# Designing a minibinder for a ComF family protein

The target is a ComF family protein from an unclassified Butyrivibrio.

Target sequence: MRRQGTILTGGFGIFRYRSISGSIYRFKYSGRREYADFYAKAARDYLEEIICSMNADAIIPVPMYKKKQRKRGYNQAETFARALGKEFDIPVRNDIVSRVRDTVPMKLLDASQRRSNLKKAFNISKNDVEFKCIILVDDIYTTGSTIDELAREFRRHGVKRVFFVTLAIGQVV

Starting binder: EEEEEEEERFLKLARLANIIADFIFEILLKHELTEEERERLKRLVRGFFRWLMKNLPSISIDEARRRFQEMMERFLRERQ

Modelled complex:
């Protein structure tokens, strides 16, 4: 079965979700930039060859729905994406995709429900997207997640290679 | 055709990267490594990825995983 070219070219999470959920929780809900810098530096120290081999034109953080998140501080995916962009000198573009609908928390859905729910949630800018290769960044990846749907939308807009890098990864088959 | 081989190599590398990153960060979180041990770990992992780039796609994911696991287990034994 051909996997490449339909949705995602490839990607990885830095941690298994169940092993580190406490650390991700602190990062996700405390707003600690130190965790994002630590993880990006560790990615530079240990995963540089893989990330550089992607030859990515841009890093795209997955947007959060709640536009009022600015009252709470920031988008965790954007914080991690910017730390990665700094370490690898890759432009971060948070202006291309937006989330326009609040959805049921992803951890409460199975993979099929997650994919269906997220299809209704994103707008991609109609700007001339000239990227051939991008890295999607979020806090966690699971099959059928936000990343899969965004990858599909970017592929429709002409992006040839879509990778992901997340802090954590759940079950991936 | 050359692009297809390159993408197959990247796909295998990405799957292995997840497995490798999980081992590395579990070590970093569970053990208090000295700076010298961190540098040695970094060199071992970079060398392993370079070996992977030369041997993919011919080496299986399972074989690469076993070799990496053995390398990490030896690293942990040698620090004692």
């Amino acid at each position: 079965m051909r996997r490449q070219g339909t949705i995602l070219t490839g990607g990885f999470g830095i941690f298994r979700y169940r092993s580190i959920s406490g650390s991700i929780y602190r990062f996700k809900y405390s707003g600690r930039r130190e965790y994002a810098d630590f993880y990006a530096k560790a990615a530079r120290d240990y995963l540089e060859e893989i990330i550089c081999s992607m030859n990515a034109d841009a890093i795209i953080p997955v947007p959060m729905y709640k536009k009022k998140q600015r009252k709470r501080g920031y988008n965790q995916a954007e914080t991690f994406a910017r730390a990665l962009g700094k370490e690898f000198d890759i432009p971060v573009r948070n202006d291309i995709v937006s989330r326009v609908r609040d959805t049921v928390p992803m951890k409460l859905l199975d993979a099929s429900q997650r994919r269906s729910n997220l299809k209704k949630a994103f707008n991609i800018s109609k700007n001339d997207v000239e990227f051939k290769c991008i890295i999607l960044v979020d806090d966690i990846y699971t099959t059928g997640s936000t990343i899969d749907e965004l990858a599909r939308e970017f592929r429709r807009h002409g992006v040839k290679r879509v990778f992901f890098v997340t802090l954590a990864i759940g079950q991936v088959v | 055709e050359e692009e297809e081989e390159e993408e197959e190599r990247f796909l295998k590398l990405a799957r292995l990267a997840n497995i490798i990153a999980d081992f590395i960060f579990e070590i970093l979180l569970k053990h208090e490594l000295t700076e010298e041990e961190r540098e040695r770990l970094k060199r071992l992992v970079r060398g392993f990825f370079r070996w992977l780039m030369k041997n993919l796609p011919s080496i299986s994911i399972d074989e690469a995983r076993r070799r990496f696991q053995e390398m990490m287990e030896r690293f942990l034994r040698e620090r004692q």

All structures and outcomes here are computed predictions, untested by experiment.

## Variant 1

After p.Glu7Lys, how well does this binder bind? Probably about as well as before. Neither side chain, in the binder's first helix, touches the target steadily, which may explain why reversing the charge matters little. The starting binder remains the reference, meaning the best design so far.

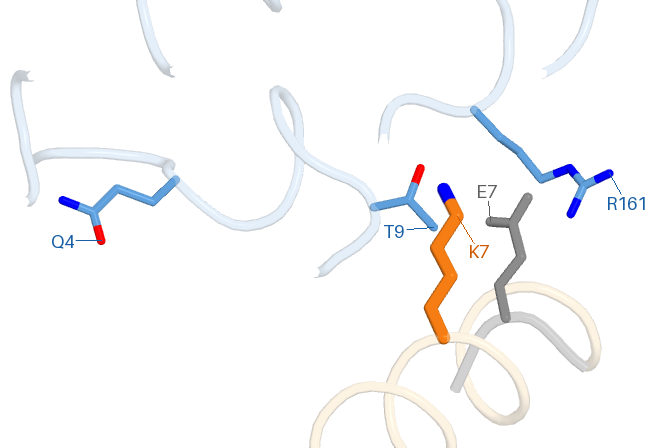
Binder p.Glu7Lys near target Gln4, Thr9 and Arg161, with the old side chain gray, the new one orange and target residues blue. Only one of the repeated predictions is pictured each time, with dashes for its possible hydrogen bonds; the text goes by what most predictions agree on, which may be fewer bonds.

## Variant 2

Can p.Phe10Trp be regarded as beneficial for engaging the target? Yes, it is predicted to be. In the first helix, phenylalanine rests against target Ser53 and Phe163. Tryptophan keeps these and adds Thr9, Ile50 and Met54, so its larger ring probably covers this mostly nonpolar patch better. Although binder Asp22 loses its salt bridge to target Arg16, this variant becomes the reference.

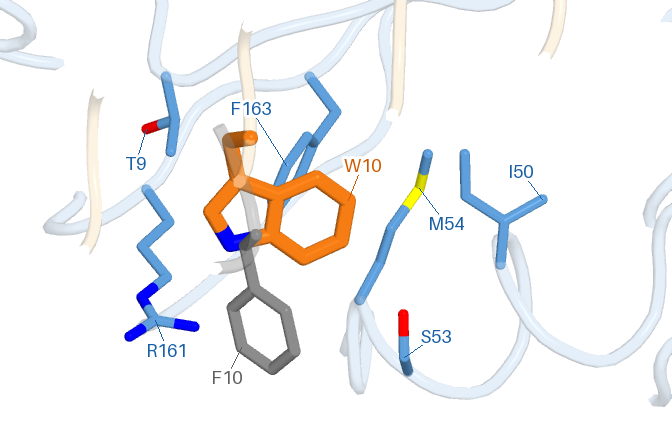
Binder p.Phe10Trp with target Thr9, Ile50, Ser53, Met54 and Phe163.

## Variant 3

Does p.Phe25Glu + p.Lys42Phe weaken binding? Yes, according to the prediction, and the pair is dropped. Binder Phe25, in the first helix, lies among target Ile14, Phe15, Phe38, Tyr39 and Ala42. As the pose shifts, glutamate instead meets Arg16 and Ser19 and pairs with Arg18. In the second helix, Phe42 keeps lysine's contacts with target Asp45 and Tyr46 but loses the Asp45 salt bridge. Leaving the hydrophobic cluster is a plausible cost, though neither mutation is isolated.

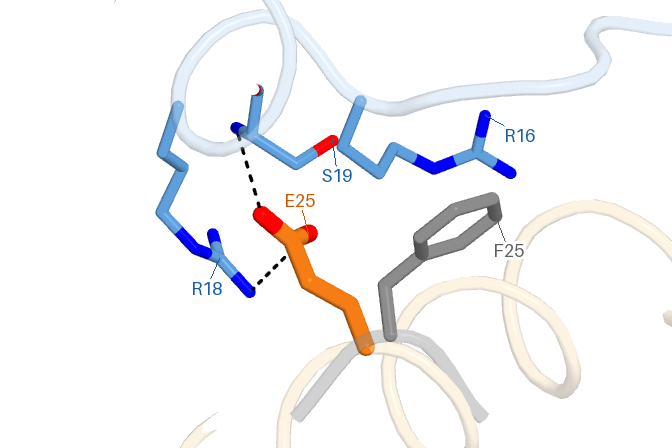
Binder p.Phe25Glu with target Arg16, Arg18 and Ser19, the old binder overlaid on the new pose.

## Variant 4

Is the p.Trp10Leu + p.Leu13Tyr variant predicted to bind more strongly? No, it appears to bind more weakly and is discarded. Of tryptophan's target partners, Leu10 retains only Phe163. Binder position 13 touches target Ile50 either way. The shrunken footprint at position 10 is the likelier cause, although tyrosine may contribute.

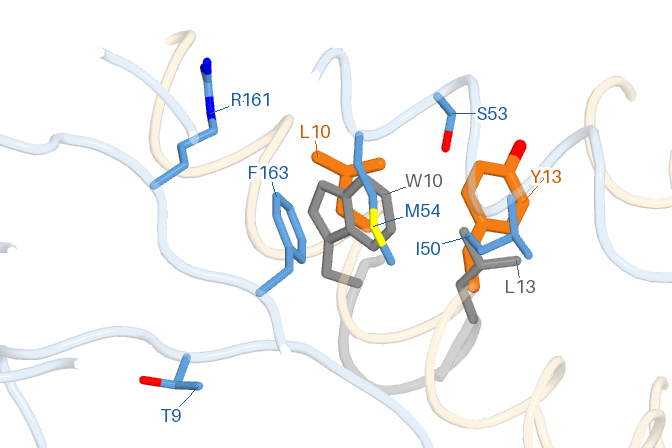
Binder p.Trp10Leu + p.Leu13Tyr with target Thr9, Ile50, Met54 and Phe163.

## Variant 5

How does p.Met53Leu look for binding? Unremarkable, with predicted binding about unchanged. In the second helix, methionine only grazes target Glu49 and Ser53, while leucine settles against them. Binder Ala21 and Phe49 lose contacts with target Ile14 and Glu49, respectively, perhaps offsetting the gain. Met53 stays.

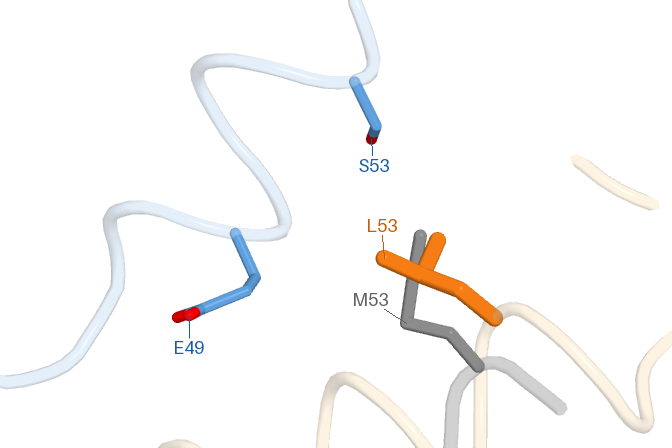
Binder p.Met53Leu with target Glu49 and Ser53.

## Variant 6

After p.Leu41Phe + p.Val45Met, how well does this binder bind? Probably much as before. Both second-helix positions lean on target Tyr46 before and after. The larger side chains find no new partners, suggesting that the originals already suffice. The reference is unchanged.

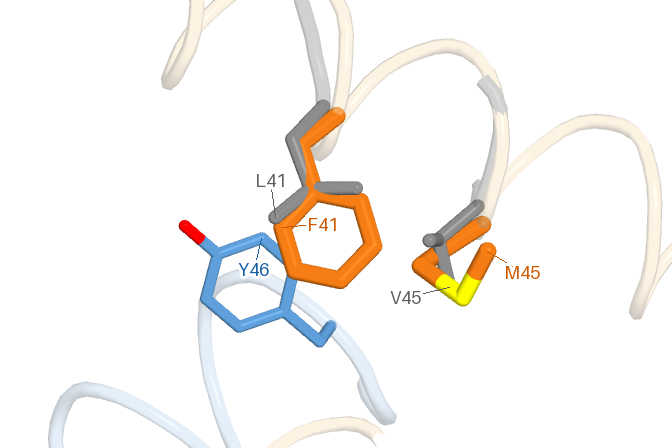
Binder p.Leu41Phe + p.Val45Met with target Tyr46.

## Variant 7

Can p.Glu7Lys be regarded as beneficial now that the binder carries Trp10? No, it is predicted to be inconsequential. Here Glu7 forms a salt bridge with target Arg2, which lysine trades for contact with Thr6. That bridge seems dispensable, but Glu7 stays.

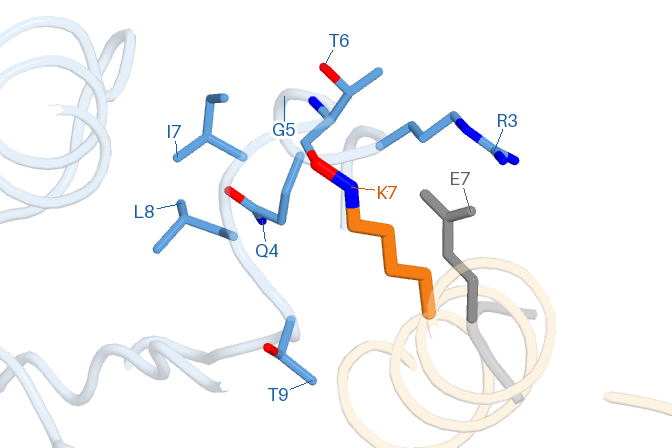
Binder p.Glu7Lys beside the target stretch from Arg3 to Thr9.

## Variant 8

Does p.Ala21Met weaken binding? No, it is predicted to strengthen it. Alanine, in the first helix, touches target Ile14 and Leu47, whereas methionine reaches Tyr46 and Leu47. Binder Phe49 also gains contact with target Tyr46. A long, flexible, nonpolar side chain probably fills this space better, outweighing losses such as the hydrogen bond from binder Asp22 to the target Arg16 backbone. This variant becomes the reference.

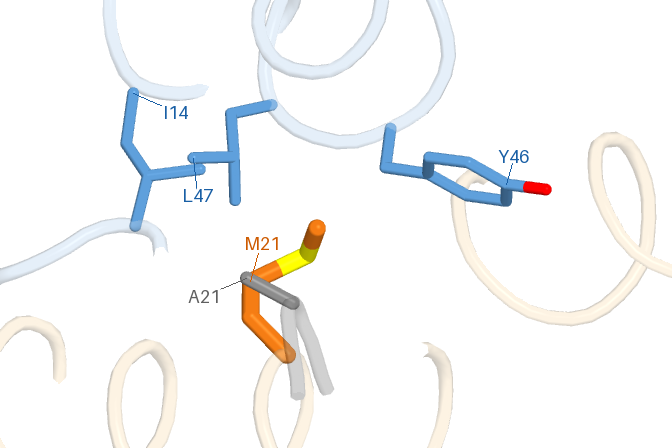
Binder p.Ala21Met with target Ile14, Tyr46 and Leu47.

## Variant 9

Is the p.Lys42Ile variant predicted to bind more strongly? No, it appears comparable. Isoleucine gives up the salt bridge to target Asp45 but still touches that residue and adds Tyr46. Nonpolar contact may compensate for the lost charge pair. Lys42 is retained.

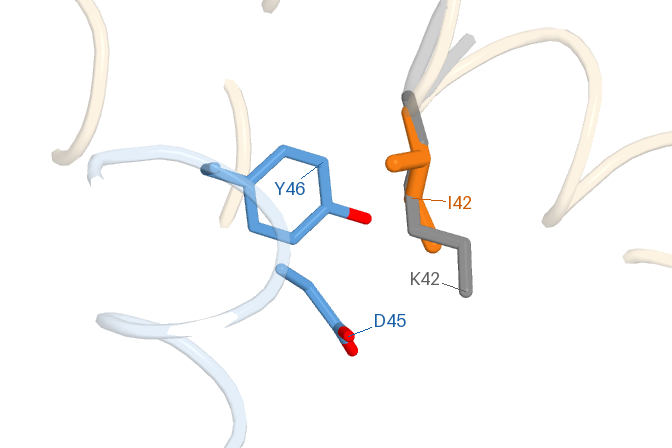
Binder p.Lys42Ile with target Asp45 and Tyr46.

## Variant 10

How does p.Asn18Thr look for binding? Neutral, by prediction. In the first helix, threonine preserves asparagine's hydrogen bond to the target Gly13 backbone but loses contact with Phe12. Either small polar side chain seems adequate, and Asn18 stays.

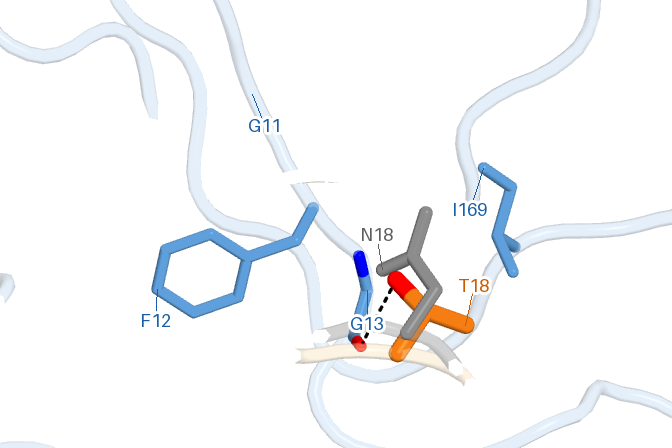
Binder p.Asn18Thr with target Gly11, Phe12 and Gly13.

## Variant 11

After p.Leu11Glu, how well does this binder bind? Probably about as well as the reference, which stands. Leucine, in the first helix, merely brushes target Thr9, and glutamate has no lasting partner. The position seems peripheral enough to accept a charge.

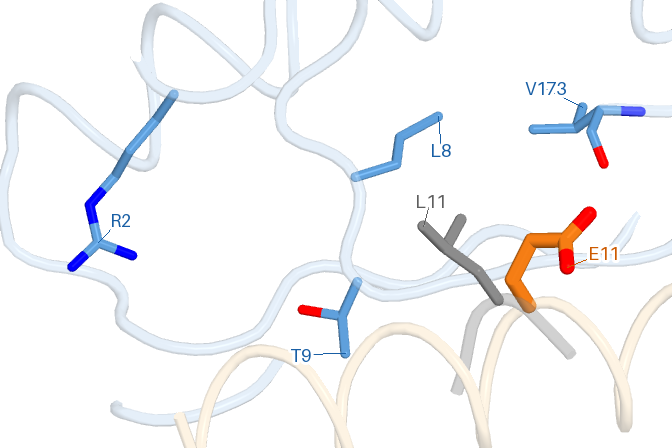
Binder p.Leu11Glu near target Arg2, Leu8 and Thr9.

## Variant 12

Can p.Ala14Leu be regarded as beneficial? No, it makes little predicted difference and is not kept. Alanine, in the first helix, sits against target Gly11 and Phe12, and leucine adds Gly10 and Phe163. However, binder Trp10 loses target Thr9 and Ile50. These neighbors, a helical turn apart, may compete for room.

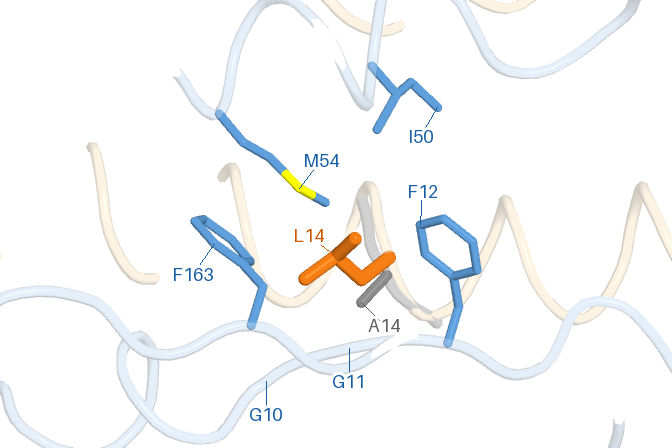
Binder p.Ala14Leu with target Gly10, Gly11, Phe12 and Phe163.

## Variant 13

Does p.Ala17Leu + p.Lys42Tyr weaken binding? Yes, the predicted loss is large, and both are dropped. In the first helix, Leu17 extends alanine's contact with target Phe12 to Ile14 and Leu47. Tyr42 touches target Asp45 and Tyr46 without the salt bridge. Meanwhile, binder Trp10, Ala14 and Arg46 each lose an interaction.

Since isoleucine at 42 tolerates losing the bridge, that alone is an unlikely cause. Crowding by Leu17, the aromatic ring at 42 or both could be responsible.

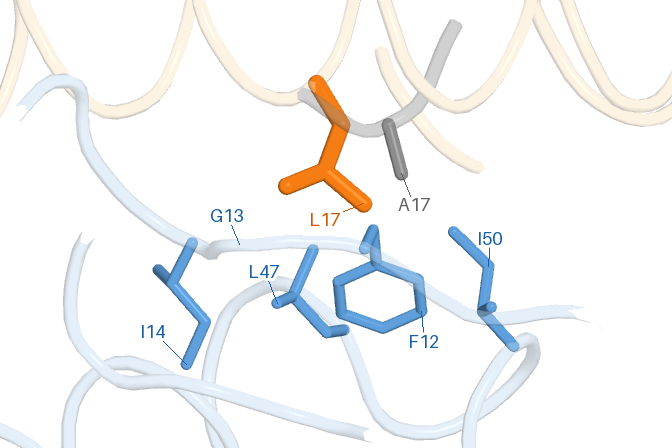
Binder p.Ala17Leu with target Phe12, Ile14 and Leu47.

## Variant 14

Is the p.Met21Lys variant predicted to bind more strongly? No, it appears weaker, so Met21 stays. Lysine leaves target Tyr46 and Leu47 for Gly13 and Ile14, hydrogen bonding to the Gly13 backbone. Binder Phe49 also loses target Tyr46. The chains are similarly long, so the charged tip probably suits this nonpolar site poorly.

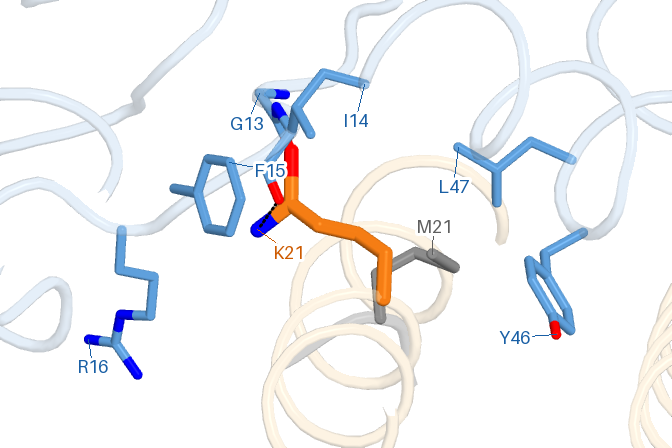
Binder p.Met21Lys with target Gly13, Ile14, Tyr46 and Leu47.

## Variant 15

How does p.Leu11Ala + p.Arg43Glu look for binding? Unremarkable, with no clear predicted change. Alanine gives up leucine's faint contact with target Thr9, and position 43, in the second helix, has no steady target partner with either charge. Both sites appear tolerant, and the reference stands.

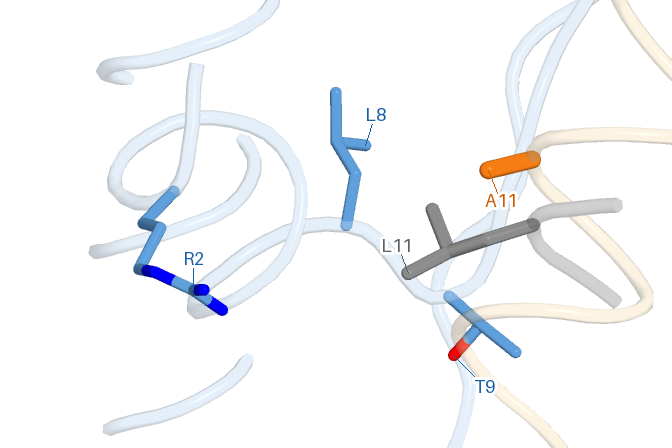
Binder p.Leu11Ala near target Arg2, Leu8 and Thr9.

## Variant 16

After p.Trp10Arg + p.Met21Lys, how well does this binder bind? Probably far less well, and the pair is rejected. In the reference, Trp10 covers the target patch around Ile50 and Phe163, and Met21 meets target Tyr46 and Leu47. The variant cannot be placed reliably, so its contacts are unknown. Lys21 alone is already unfavorable, and charging the other hydrophobic anchor plausibly compounds the damage.

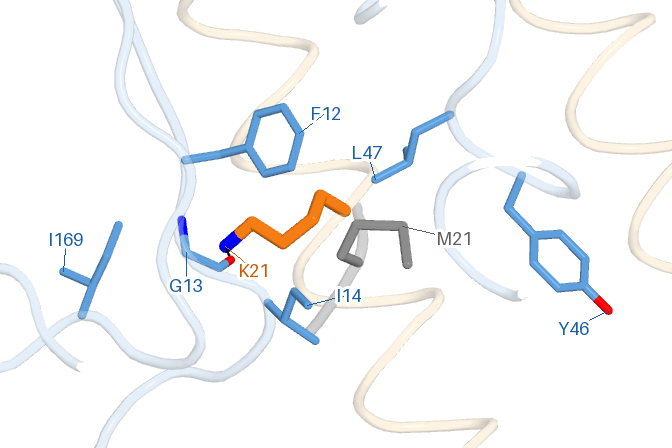
Binder p.Met21Lys with target Ile14, Tyr46 and Leu47.

## Variant 17

Can p.Ala14Gly + p.Asp22Glu be regarded as beneficial? Yes, the prediction favors the pair, which becomes the reference. Glycine reduces alanine's contact with target Gly11 and Phe12 to a graze. In the first helix, Glu22 gives up aspartate's salt bridge to target Arg16, instead touching Phe15 and hydrogen bonding to the Arg16 backbone, Ser19 and Ser21. Binder Phe25 gains target Ile14 and Tyr25, and binder Leu29 gains target Ser21.

Glutamate's extra reach may suit this polar region, and glycine may let the helix settle differently. Neither is tried alone, so the credit is shared.

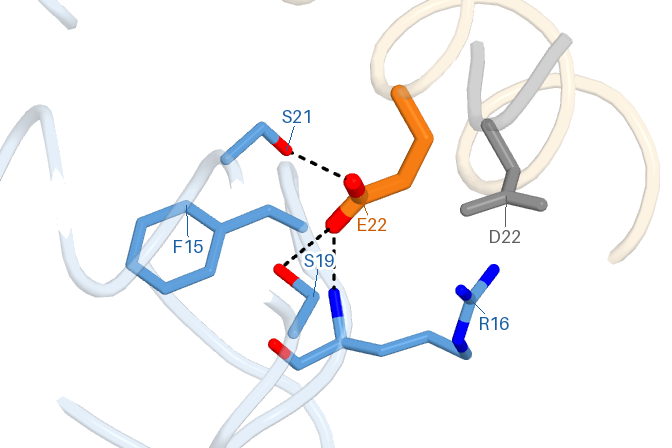
Binder p.Asp22Glu with target Phe15, Arg16, Ser19 and Ser21.

## Variant 18

Does p.Lys42Ile weaken binding in this new reference? No, predicted binding looks unaffected. Isoleucine keeps contact with target Asp45 and Tyr46, removing both the Asp45 salt bridge and a potentially repulsive approach to target Lys41. These effects may cancel. Binder Arg46 also loses its salt bridge to target Glu49. Lys42 stays.

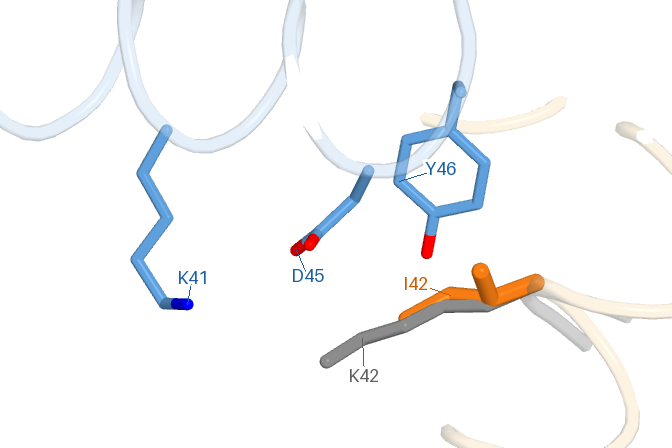
Binder p.Lys42Ile with target Lys41, Asp45 and Tyr46.

## The final design

The best design is variant 17, carrying p.Phe10Trp + p.Ala14Gly + p.Ala21Met + p.Asp22Glu. It is predicted to bind far better than the starting binder, with a confidently modelled interface.

Final binder: EEEEEEEERWLKLGRLANIIMEFIFEILLKHELTEEERERLKRLVRGFFRWLMKNLPSISIDEARRRFQEMMERFLRERQ

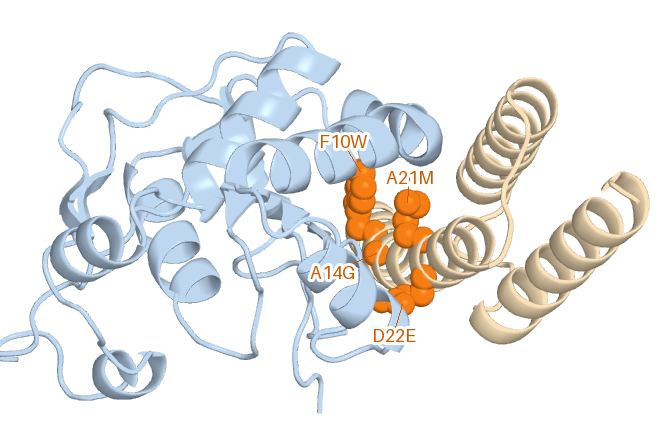
The final complex, with the target pale blue, the binder pale orange and side chains that differ from the start as orange spheres.

## What this target wants from a binder

The predictions favor hydrophobic anchors along the binder's first helix. Position 10 does best with tryptophan, spread over target Thr9, Ile50, Met54 and Phe163. Position 21 does best with methionine, against target Ile14, Tyr46 and Leu47. Binder Phe25 occupies the cluster around target Phe38 and Tyr39, though its importance is not isolated.

Polar side chains suit the target's exposed backbone: asparagine or threonine at binder position 18 for target Gly13, and glutamate at 22, favored together with Gly14, for target Arg16, Ser19 and Ser21.

In the second helix, nonpolar binder residues 41, 45 and 49 gather around target Tyr46, while binder Arg46 and Arg50 pair with the acidic patch at target Glu48 and Glu49. Position 42 accepts lysine or isoleucine. Positions 7, 11 and 43 tolerate the substitutions tried.

The predictions argue against lysine at 21 and, less directly, against a smaller or charged residue at 10 or a charge at 25. Leucine at 17 and aromatics at 42 appear only in unfavorable pairs and warrant caution. Extra bulk at 14, 41 or 45 brings no predicted gain.